Target, a cupin from Alphaproteobacteria: MNKSKYKFNVDLAEKAVFKNGLRNFLEYRDLGVENASNGEYKAHILRVKKECKGDQEMHTTGFHKHLVTFQMYYVLNGWVKFIYDGEGTHTFKKGDCVYAPPSIKHNEIACSDDFEALEILAPGSHQTIKVEE

Starting antibody Fv: VH: DVQLQESGPSLVKPSQTLSLTCSVTGDSITRQAWSWIRKFPGNRLEYMGYVDLIDDTAYNPSLKSRISITRDTSKNQYYLDLNSVTTEDTATYYCANTLGDYWGQGTLVTVSA VL: DIVLTQSPATLSVTPGNSVSLSCRASQSVEEKLHWYQQKSHESPRLLIKAASERASGIPSRFSGSGSGTDFTLSINSVETEDFGMYFCQQILTEISTFGGGTKLEIK

Predicted complex (target, then binder):
Amino acid sequence: MNKSKYKFNVDLAEKAVFKNGLRNFLEYRDLGVENASNGEYKAHILRVKKECKGDQEMHTTGFHKHLVTFQMYYVLNGWVKFIYDGEGTHTFKKGDCVYAPPSIKHNEIACSDDFEALEILAPGSHQTIKVEE
Amino acid sequence: DVQLQESGPSLVKPSQTLSLTCSVTGDSITRQAWSWIRKFPGNRLEYMGYVDLIDDTAYNPSLKSRISITRDTSKNQYYLDLNSVTTEDTATYYCANTLGDYWGQGTLVTVSA
Amino acid sequence: DIVLTQSPATLSVTPGNSVSLSCRASQSVEEKLHWYQQKSHESPRLLIKAASERASGIPSRFSGSGSGTDFTLSINSVETEDFGMYFCQQILTEISTFGGGTKLEIK
Repeated sequence: MNKSKYKFNVDLAEKAVFKNGLRNFLEYRDLGVENASNGEYKAHILRVKKECKGDQEMHTTGFHKHLVTFQMYYVLNGWVKFIYDGEGTHTFKKGDCVYAPPSIKHNEIACSDDFEALEILAPGSHQTIKVEE
Repeated sequence: DVQLQESGPSLVKPSQTLSLTCSVTGDSITRQAWSWIRKFPGNRLEYMGYVDLIDDTAYNPSLKSRISITRDTSKNQYYLDLNSVTTEDTATYYCANTLGDYWGQGTLVTVSA
Repeated sequence: DIVLTQSPATLSVTPGNSVSLSCRASQSVEEKLHWYQQKSHESPRLLIKAASERASGIPSRFSGSGSGTDFTLSINSVETEDFGMYFCQQILTEISTFGGGTKLEIK
């Protein structure tokens, strides 16, 4: 019997590794989901780097969109403020969840220095495009 | 293992429509955004546009009124139509995913009377 | 449009030596720049993504650096299979753009 292209995966918090990623002021802990799901899904923890100020760093990101069919954030610590095209400005704090419709233009405006969130996207690998307001 | 293959005519007359097919194997085209890129004589590359995962498209403004990119998920194919071609459209045409890690072999299309 | 200017247009090198290829953008593209190799009669091969990350299966002698407007592809100890064309591509904007290419040839 040929093995499924999908794999069981565990990522333990005690062995977490944070690396650079899409945003320069954030660091990302890959949760192994992209590899385990054959690229169908990506899940990671993102948080503000110790040397960065969330408020200032968020202000410089600009509007963008992701070429995805699914995106959500779940805030694990602190808070974040987003502006979504057509939906206005929202602040999310610990325990809040936001679902972003496909290709919605958005901008991260501000966050606390201790901001941390779970982000889930599909597909796992996708292009992020900077757009004009 | 994802593979892309362009197919279509190698010779098209001026004023006609250039129509190409990209056949994708090894994964569903619904999982990525897909682009067309062409390389002119003299090694200049031009990004033509893409179709995304929800059938939205974006086109190079230089081609906007002439270009259409579509897909057929039941055949796992996506397509390029370029209307009203001239000899300046002679190029090697590539299909690729927008992330750039999968490319077809390329197909040379000559526009000549 | 964001214009990418690659230099030099042609670079002659003896195998075993190291080289650097330049790509300069007319405005900041952040780190959103890819490097490709294209040998004669082949499709482009992704070498470096996001300015500095080697693509899967790319030898460690290839490395990328830079951000904003100035980017460099470095090839340490050039091998005979490395000769060909090298292109940069910005992926910041919806319609990306490519540089004019650098031809790497044997000296």

The site combines target strand residues (Lys65, Thr69, Thr128 to Lys130) with loops bearing Leu22, Glu40, Leu67, Val68, Pro102, Ser103, Pro123 and Ser125 to Gln127. Binder residues are marked HC (heavy chain) or LC (light chain), numbered sequentially along each; unmarked residues are the target's. Every structure and outcome here is computed, and none is measured. The parent sequence is the best design so far.

## Variant 1

Does HC Tyr50Ser + Asp52His + Thr98Ala weaken the interaction with the target?

Result: Yes, it is predicted to weaken, and no reliable pose emerges. In the parent sequence, HC Tyr50 rests against Leu67 and Ile129, HC Asp52 grazes Leu67 and Ser103, and HC Thr98 hydrogen-bonds to Gln127. Losing the tyrosine ring or threonine hydroxyl could matter, but neither is tested alone.

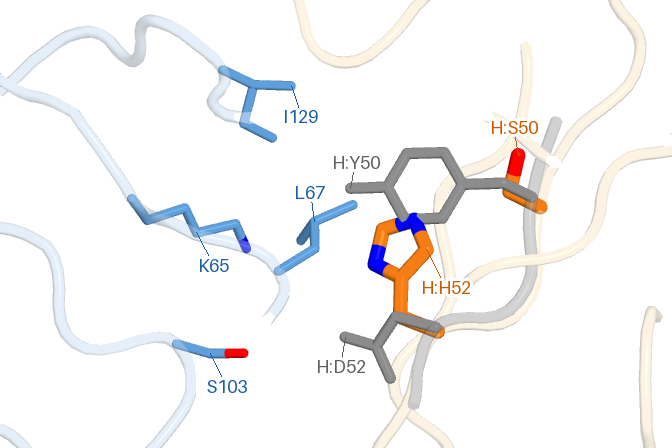
HC Tyr50Ser + Asp52His near Lys65, Leu67, Ser103 and Ile129, with old side chains gray, new ones orange and target residues blue. Throughout, dashed lines are the polar contacts of just the one model drawn; the discussion ignores those that don't recur across predictions.

## Variant 2

Is HC Arg31Tyr + LC Ile91Tyr + Glu94Asp expected to keep, gain or lose binding?

Result: It is likely to lose heavily, and its placement is uncertain. HC Arg31 and LC Glu94 originally form salt bridges with Glu40 and Lys65. Tyrosine lacks the charge and aspartate has less reach, so both bridges may suffer. LC position 91, which only brushes Gln127 and Thr128, also gains bulk.

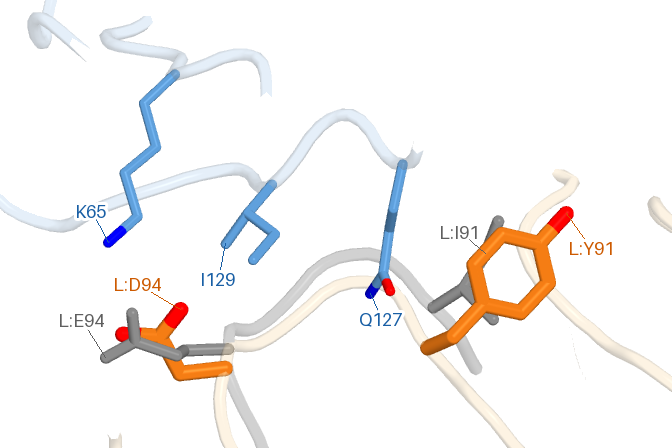
LC Glu94Asp + Ile91Tyr beside Lys65, Gln127 and Ile129.

## Variant 3

Which direction does binding move with HC Leu99Gly?

Result: Sharply downward, in the prediction. This CDR-H3 leucine lies against Ser125, His126 and Gln127. Glycine removes the side chain and loosens the backbone, which may explain why no dependable pose remains.

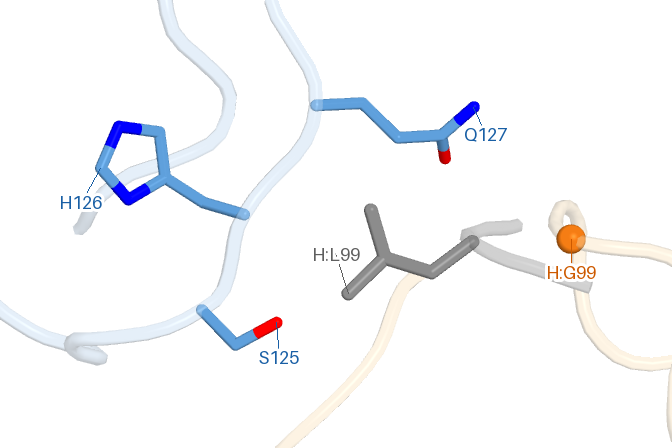
HC Leu99Gly beside Ser125, His126 and Gln127.

## Variant 4

After HC Arg31Leu + Tyr50Leu + LC Ile91Leu + Leu92Met, does the binder attach better?

Result: No, it is predicted to attach far less well, without a convincing pose. The swaps remove the charge facing Glu40 and the ring covering Leu67 and Ile129. They also alter LC Ile91 and LC Leu92, whose backbone hydrogen-bonds to that of Lys130. No single swap can be blamed.

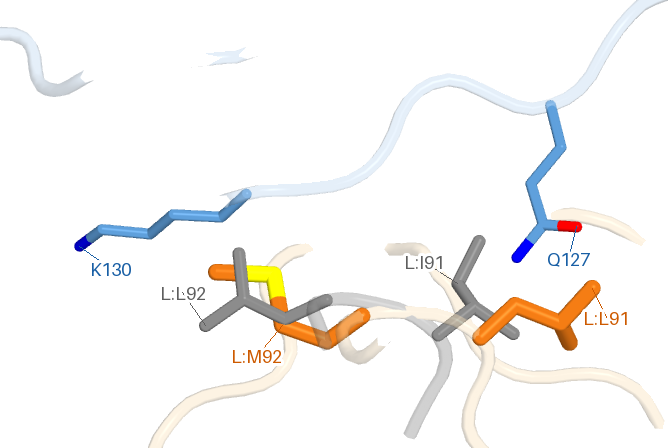
LC Leu92Met + Ile91Leu near Gln127 and Lys130.

## Variant 5

Does HC Arg31Gln favour or disfavour binding?

Result: It strongly disfavours predicted binding, leaving the pose unresolved. Arginine in this CDR-H1 position pairs with Glu40 but also sits near the positive Lys5. Neutral glutamine would remove both the attraction and the repulsion, so the salt bridge appears to matter more.

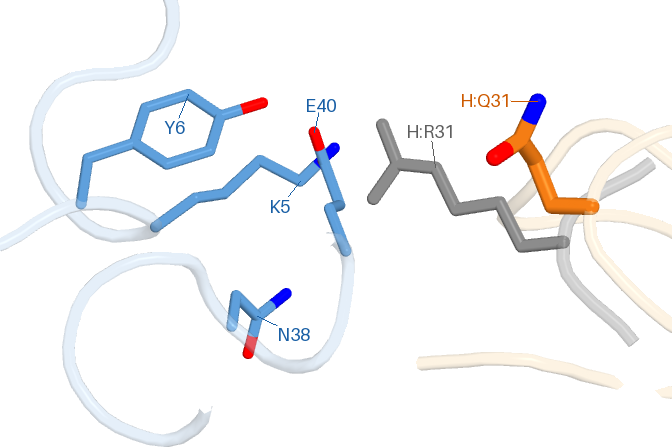
HC Arg31Gln near Lys5, Tyr6, Asn38 and Glu40.

## Variant 6

Is HC Tyr50Leu + Leu53Phe + LC Leu92Gly worse at binding than the parent sequence?

Result: Yes, it is computed to be much worse, with no trustworthy pose. HC Leu53 nestles against Leu67, Thr69 and Pro123, where phenylalanine might crowd. The other swaps remove the HC Tyr50 ring and the side chain lying along Lys130, so the cause is ambiguous.

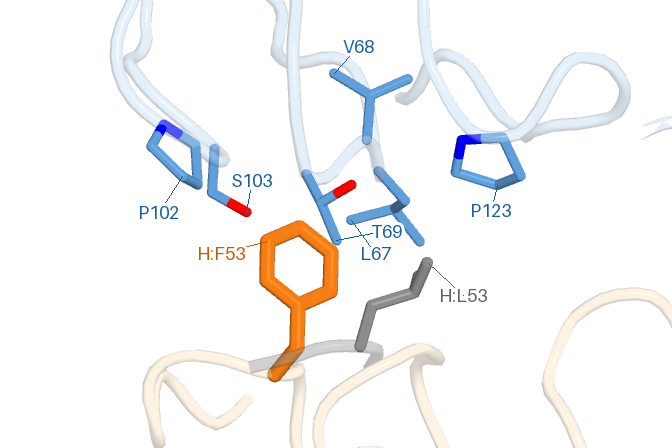
HC Leu53Phe among Leu67, Val68, Thr69, Pro102, Ser103 and Pro123.

## Variant 7

Does HC Arg31Ser + Leu53Ser + Leu99Phe weaken the interaction?

Result: Yes, the modelled interaction is far weaker and its geometry unclear. The serines can supply neither the Glu40 salt bridge nor leucine's nonpolar cover over Leu67 and Pro123. Phenylalanine may also fit poorly against Ser125 to Gln127.

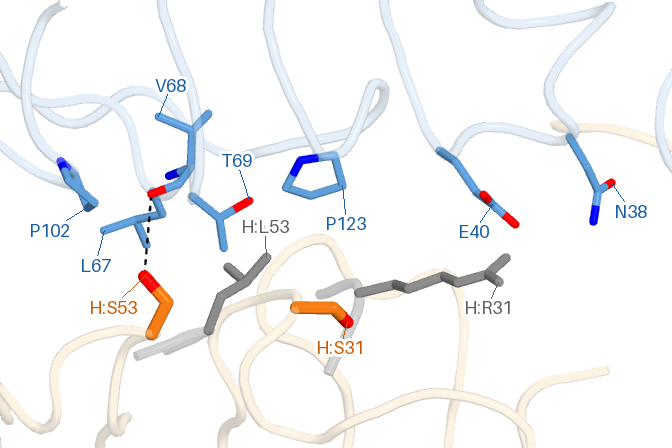
HC Leu53Ser + Arg31Ser with Glu40, Leu67, Thr69 and Pro123.

## Variant 8

Should HC Ala33Leu + Ile54Asn + LC Leu92Asp keep, gain or lose binding?

Result: A large loss is expected, and no firm pose is found. HC Ala33 already touches Leu67, so leucine may not fit. HC Ile54 on Pro102 and LC Leu92 on Lys130 both turn polar, and any attraction between aspartate and Lys130 fails to rescue the combination.

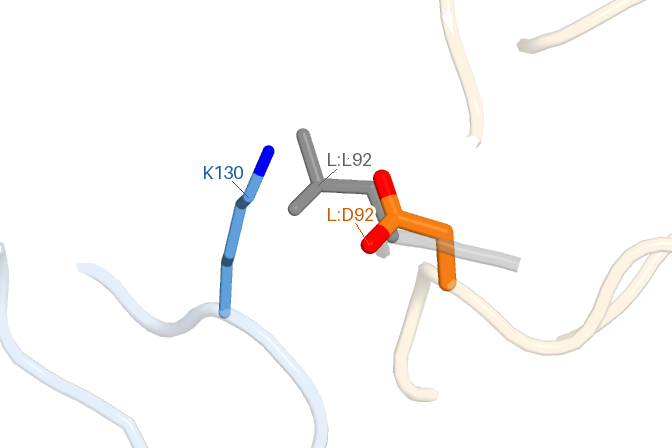
LC Leu92Asp beside Lys130.

## Variant 9

Which way does binding move with HC Leu53Ile + Leu99Glu + LC Glu31Asp?

Result: Predicted binding falls steeply, with the placement in doubt. Glutamate brings a charge where leucine meets Ser125 to Gln127, plausibly at a cost in shed water. The subtler swaps shift a branch beside Leu67 and shorten a side chain skimming Leu22; they may also contribute.

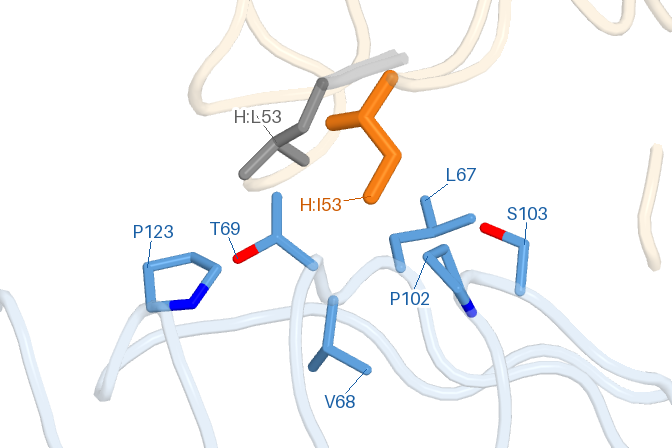
HC Leu53Ile near Leu67, Thr69, Pro102 and Pro123.

## Variant 10

Does the binder attach better after HC Leu99Val?

Result: No, it attaches much less well in the model, which settles on no clear pose. Valine is nonpolar but shorter, and in this parent sequence it may fall short of Ser125 to Gln127.

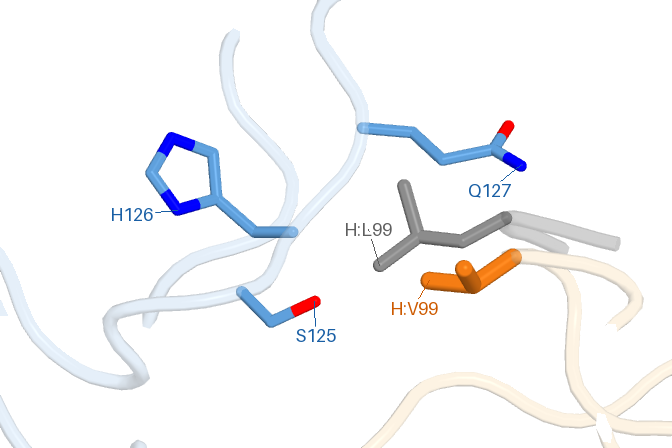
HC Leu99Val facing Ser125, His126 and Gln127.

## Variant 11

Does HC Arg31Asn + Leu99Tyr + LC Glu30Trp + Leu92Tyr favour or disfavour binding?

Result: It is predicted to disfavour binding greatly, and the pose is unreliable. Asparagine cannot keep the Glu40 salt bridge, which may suffice as an explanation. Large rings also replace the leucines meeting His126 and Lys130, and a glutamate at the fringe of Lys130.

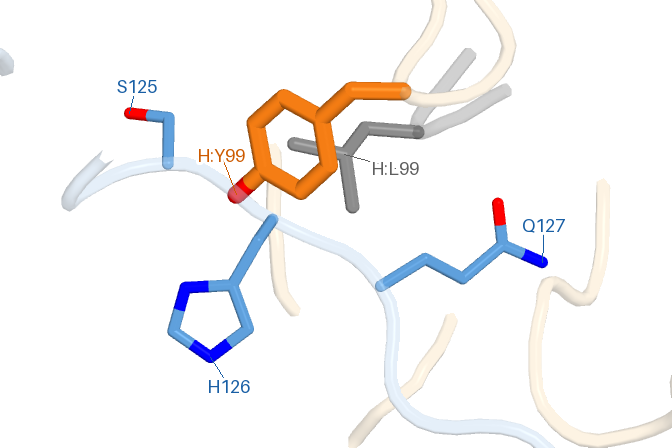
HC Leu99Tyr next to Ser125, His126 and Gln127.

## Variant 12

Is LC Ile91Leu worse at binding than the parent sequence?

Result: No, it is predicted to be better, and becomes the parent sequence. Isoleucine only brushes Gln127 and Thr128, whereas with leucine this CDR-L3 position makes a backbone-mediated hydrogen bond to Gln127. Moving the branch away from the main chain may let the loop settle closer. In variant 4, the accompanying swaps presumably mask this benefit.

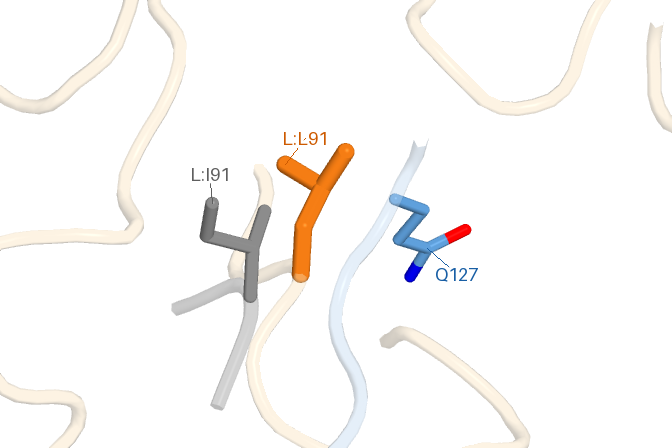
LC Ile91Leu beside Gln127.

## Variant 13

Does HC Asp52Phe + LC Glu30Asp + Thr93Ser weaken the interaction?

Result: No, the predicted interaction tightens greatly, and all three swaps are carried forward. Where aspartate hardly meets the target, HC Phe52 lies across Leu67, Val68 and Thr69, a largely nonpolar patch suited to a ring.

Its CDR-H2 neighbours change partners. HC Leu53 leaves Leu67 and Pro123 for Pro102, which HC Ile54 releases, and HC Asp56 gains a salt bridge with Lys65 and a hydrogen bond to Ser103. LC Asp30 loses glutamate's faint touch on Lys130, while LC Ser93 still only skims Gln127 and Ile129. Phenylalanine is the likeliest cause, though it is not isolated.

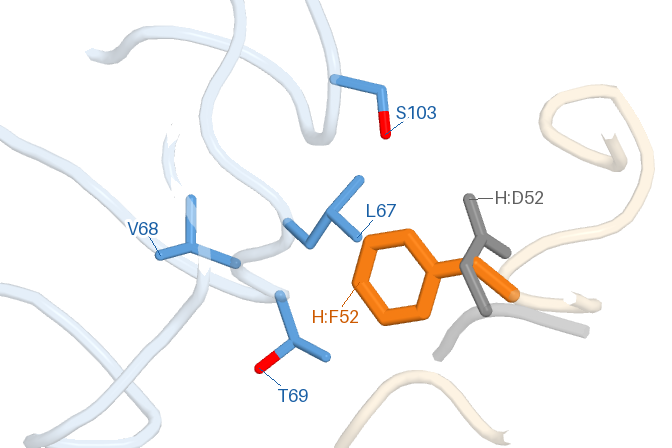
HC Asp52Phe with Leu67, Val68, Thr69 and Ser103.

## Variant 14

Is HC Thr30Ser + Leu99Val + LC Lys32Gly + Ala51Asn expected to keep, gain or lose binding?

Result: It is likely to gain, and the swaps are kept. HC Val99 retains leucine's contacts with Ser125 to Gln127, so its poor showing in variant 10 apparently depends on the surrounding residues. HC position 30 still just grazes Thr69, and LC position 51 makes no lasting contact either way.

LC Gly32 gives up lysine's contact with Thr128, and a hydrogen bond to Gln127 disappears at HC Thr98 while a backbone-mediated one appears at LC Ser93. These exchanges do not clearly explain the gain.

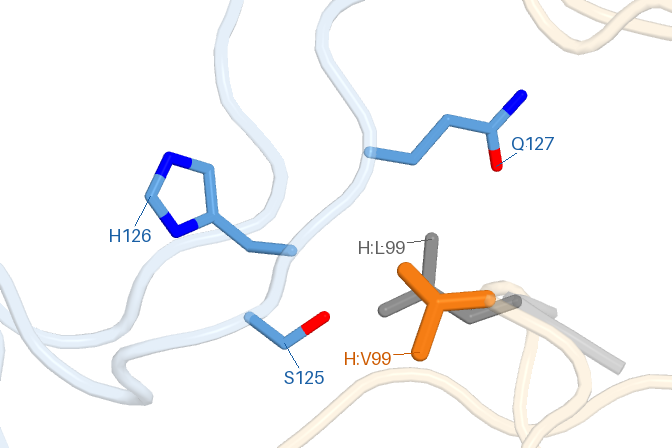
HC Leu99Val with Ser125, His126 and Gln127.

## What the target wants

Variant 14 is the best design, with a confidently modelled interface and far better predicted binding than the start.

Its sequence: VH: DVQLQESGPSLVKPSQTLSLTCSVTGDSISRQAWSWIRKFPGNRLEYMGYVFLIDDTAYNPSLKSRISITRDTSKNQYYLDLNSVTTEDTATYYCANTVGDYWGQGTLVTVSA VL: DIVLTQSPATLSVTPGNSVSLSCRASQSVDEGLHWYQQKSHESPRLLIKANSERASGIPSRFSGSGSGTDFTLSINSVETEDFGMYFCQQLLSEISTFGGGTKLEIK

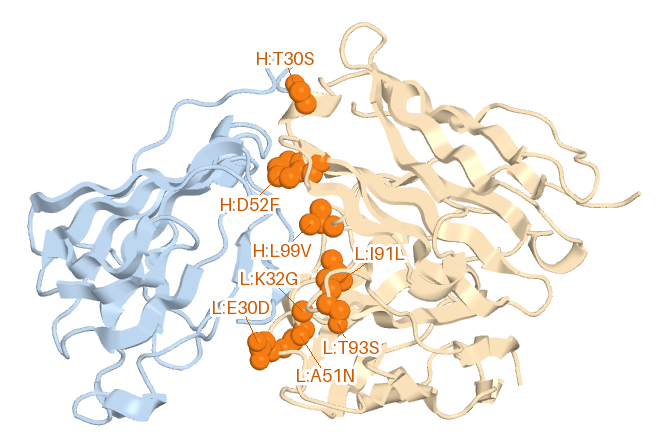
The final complex, with the target pale blue, the binder pale orange and side chains that differ from the start as orange spheres.

The predictions favour nonpolar cover around Leu67, with small HC Ala33, aromatic HC Tyr50 and Phe52, and HC Leu53 reaching Thr69 and Pro102. They favour complementary charges: HC Arg31 for Glu40, and HC Asp56 and LC Glu94 for Lys65. Along Gln127 to Lys130, they favour backbone hydrogen bonding from LC Leu91, Leu92 and Ser93. HC position 99 suits an aliphatic side chain: leucine, or valine in the final setting.

The clearest swaps to avoid are those that neutralise HC Arg31 or strip HC position 99 to glycine. Charged or aromatic residues at HC 99, and replacements for HC Tyr50, HC Leu53 or LC Leu92, also fare poorly in the predictions, though they are tested only in combinations.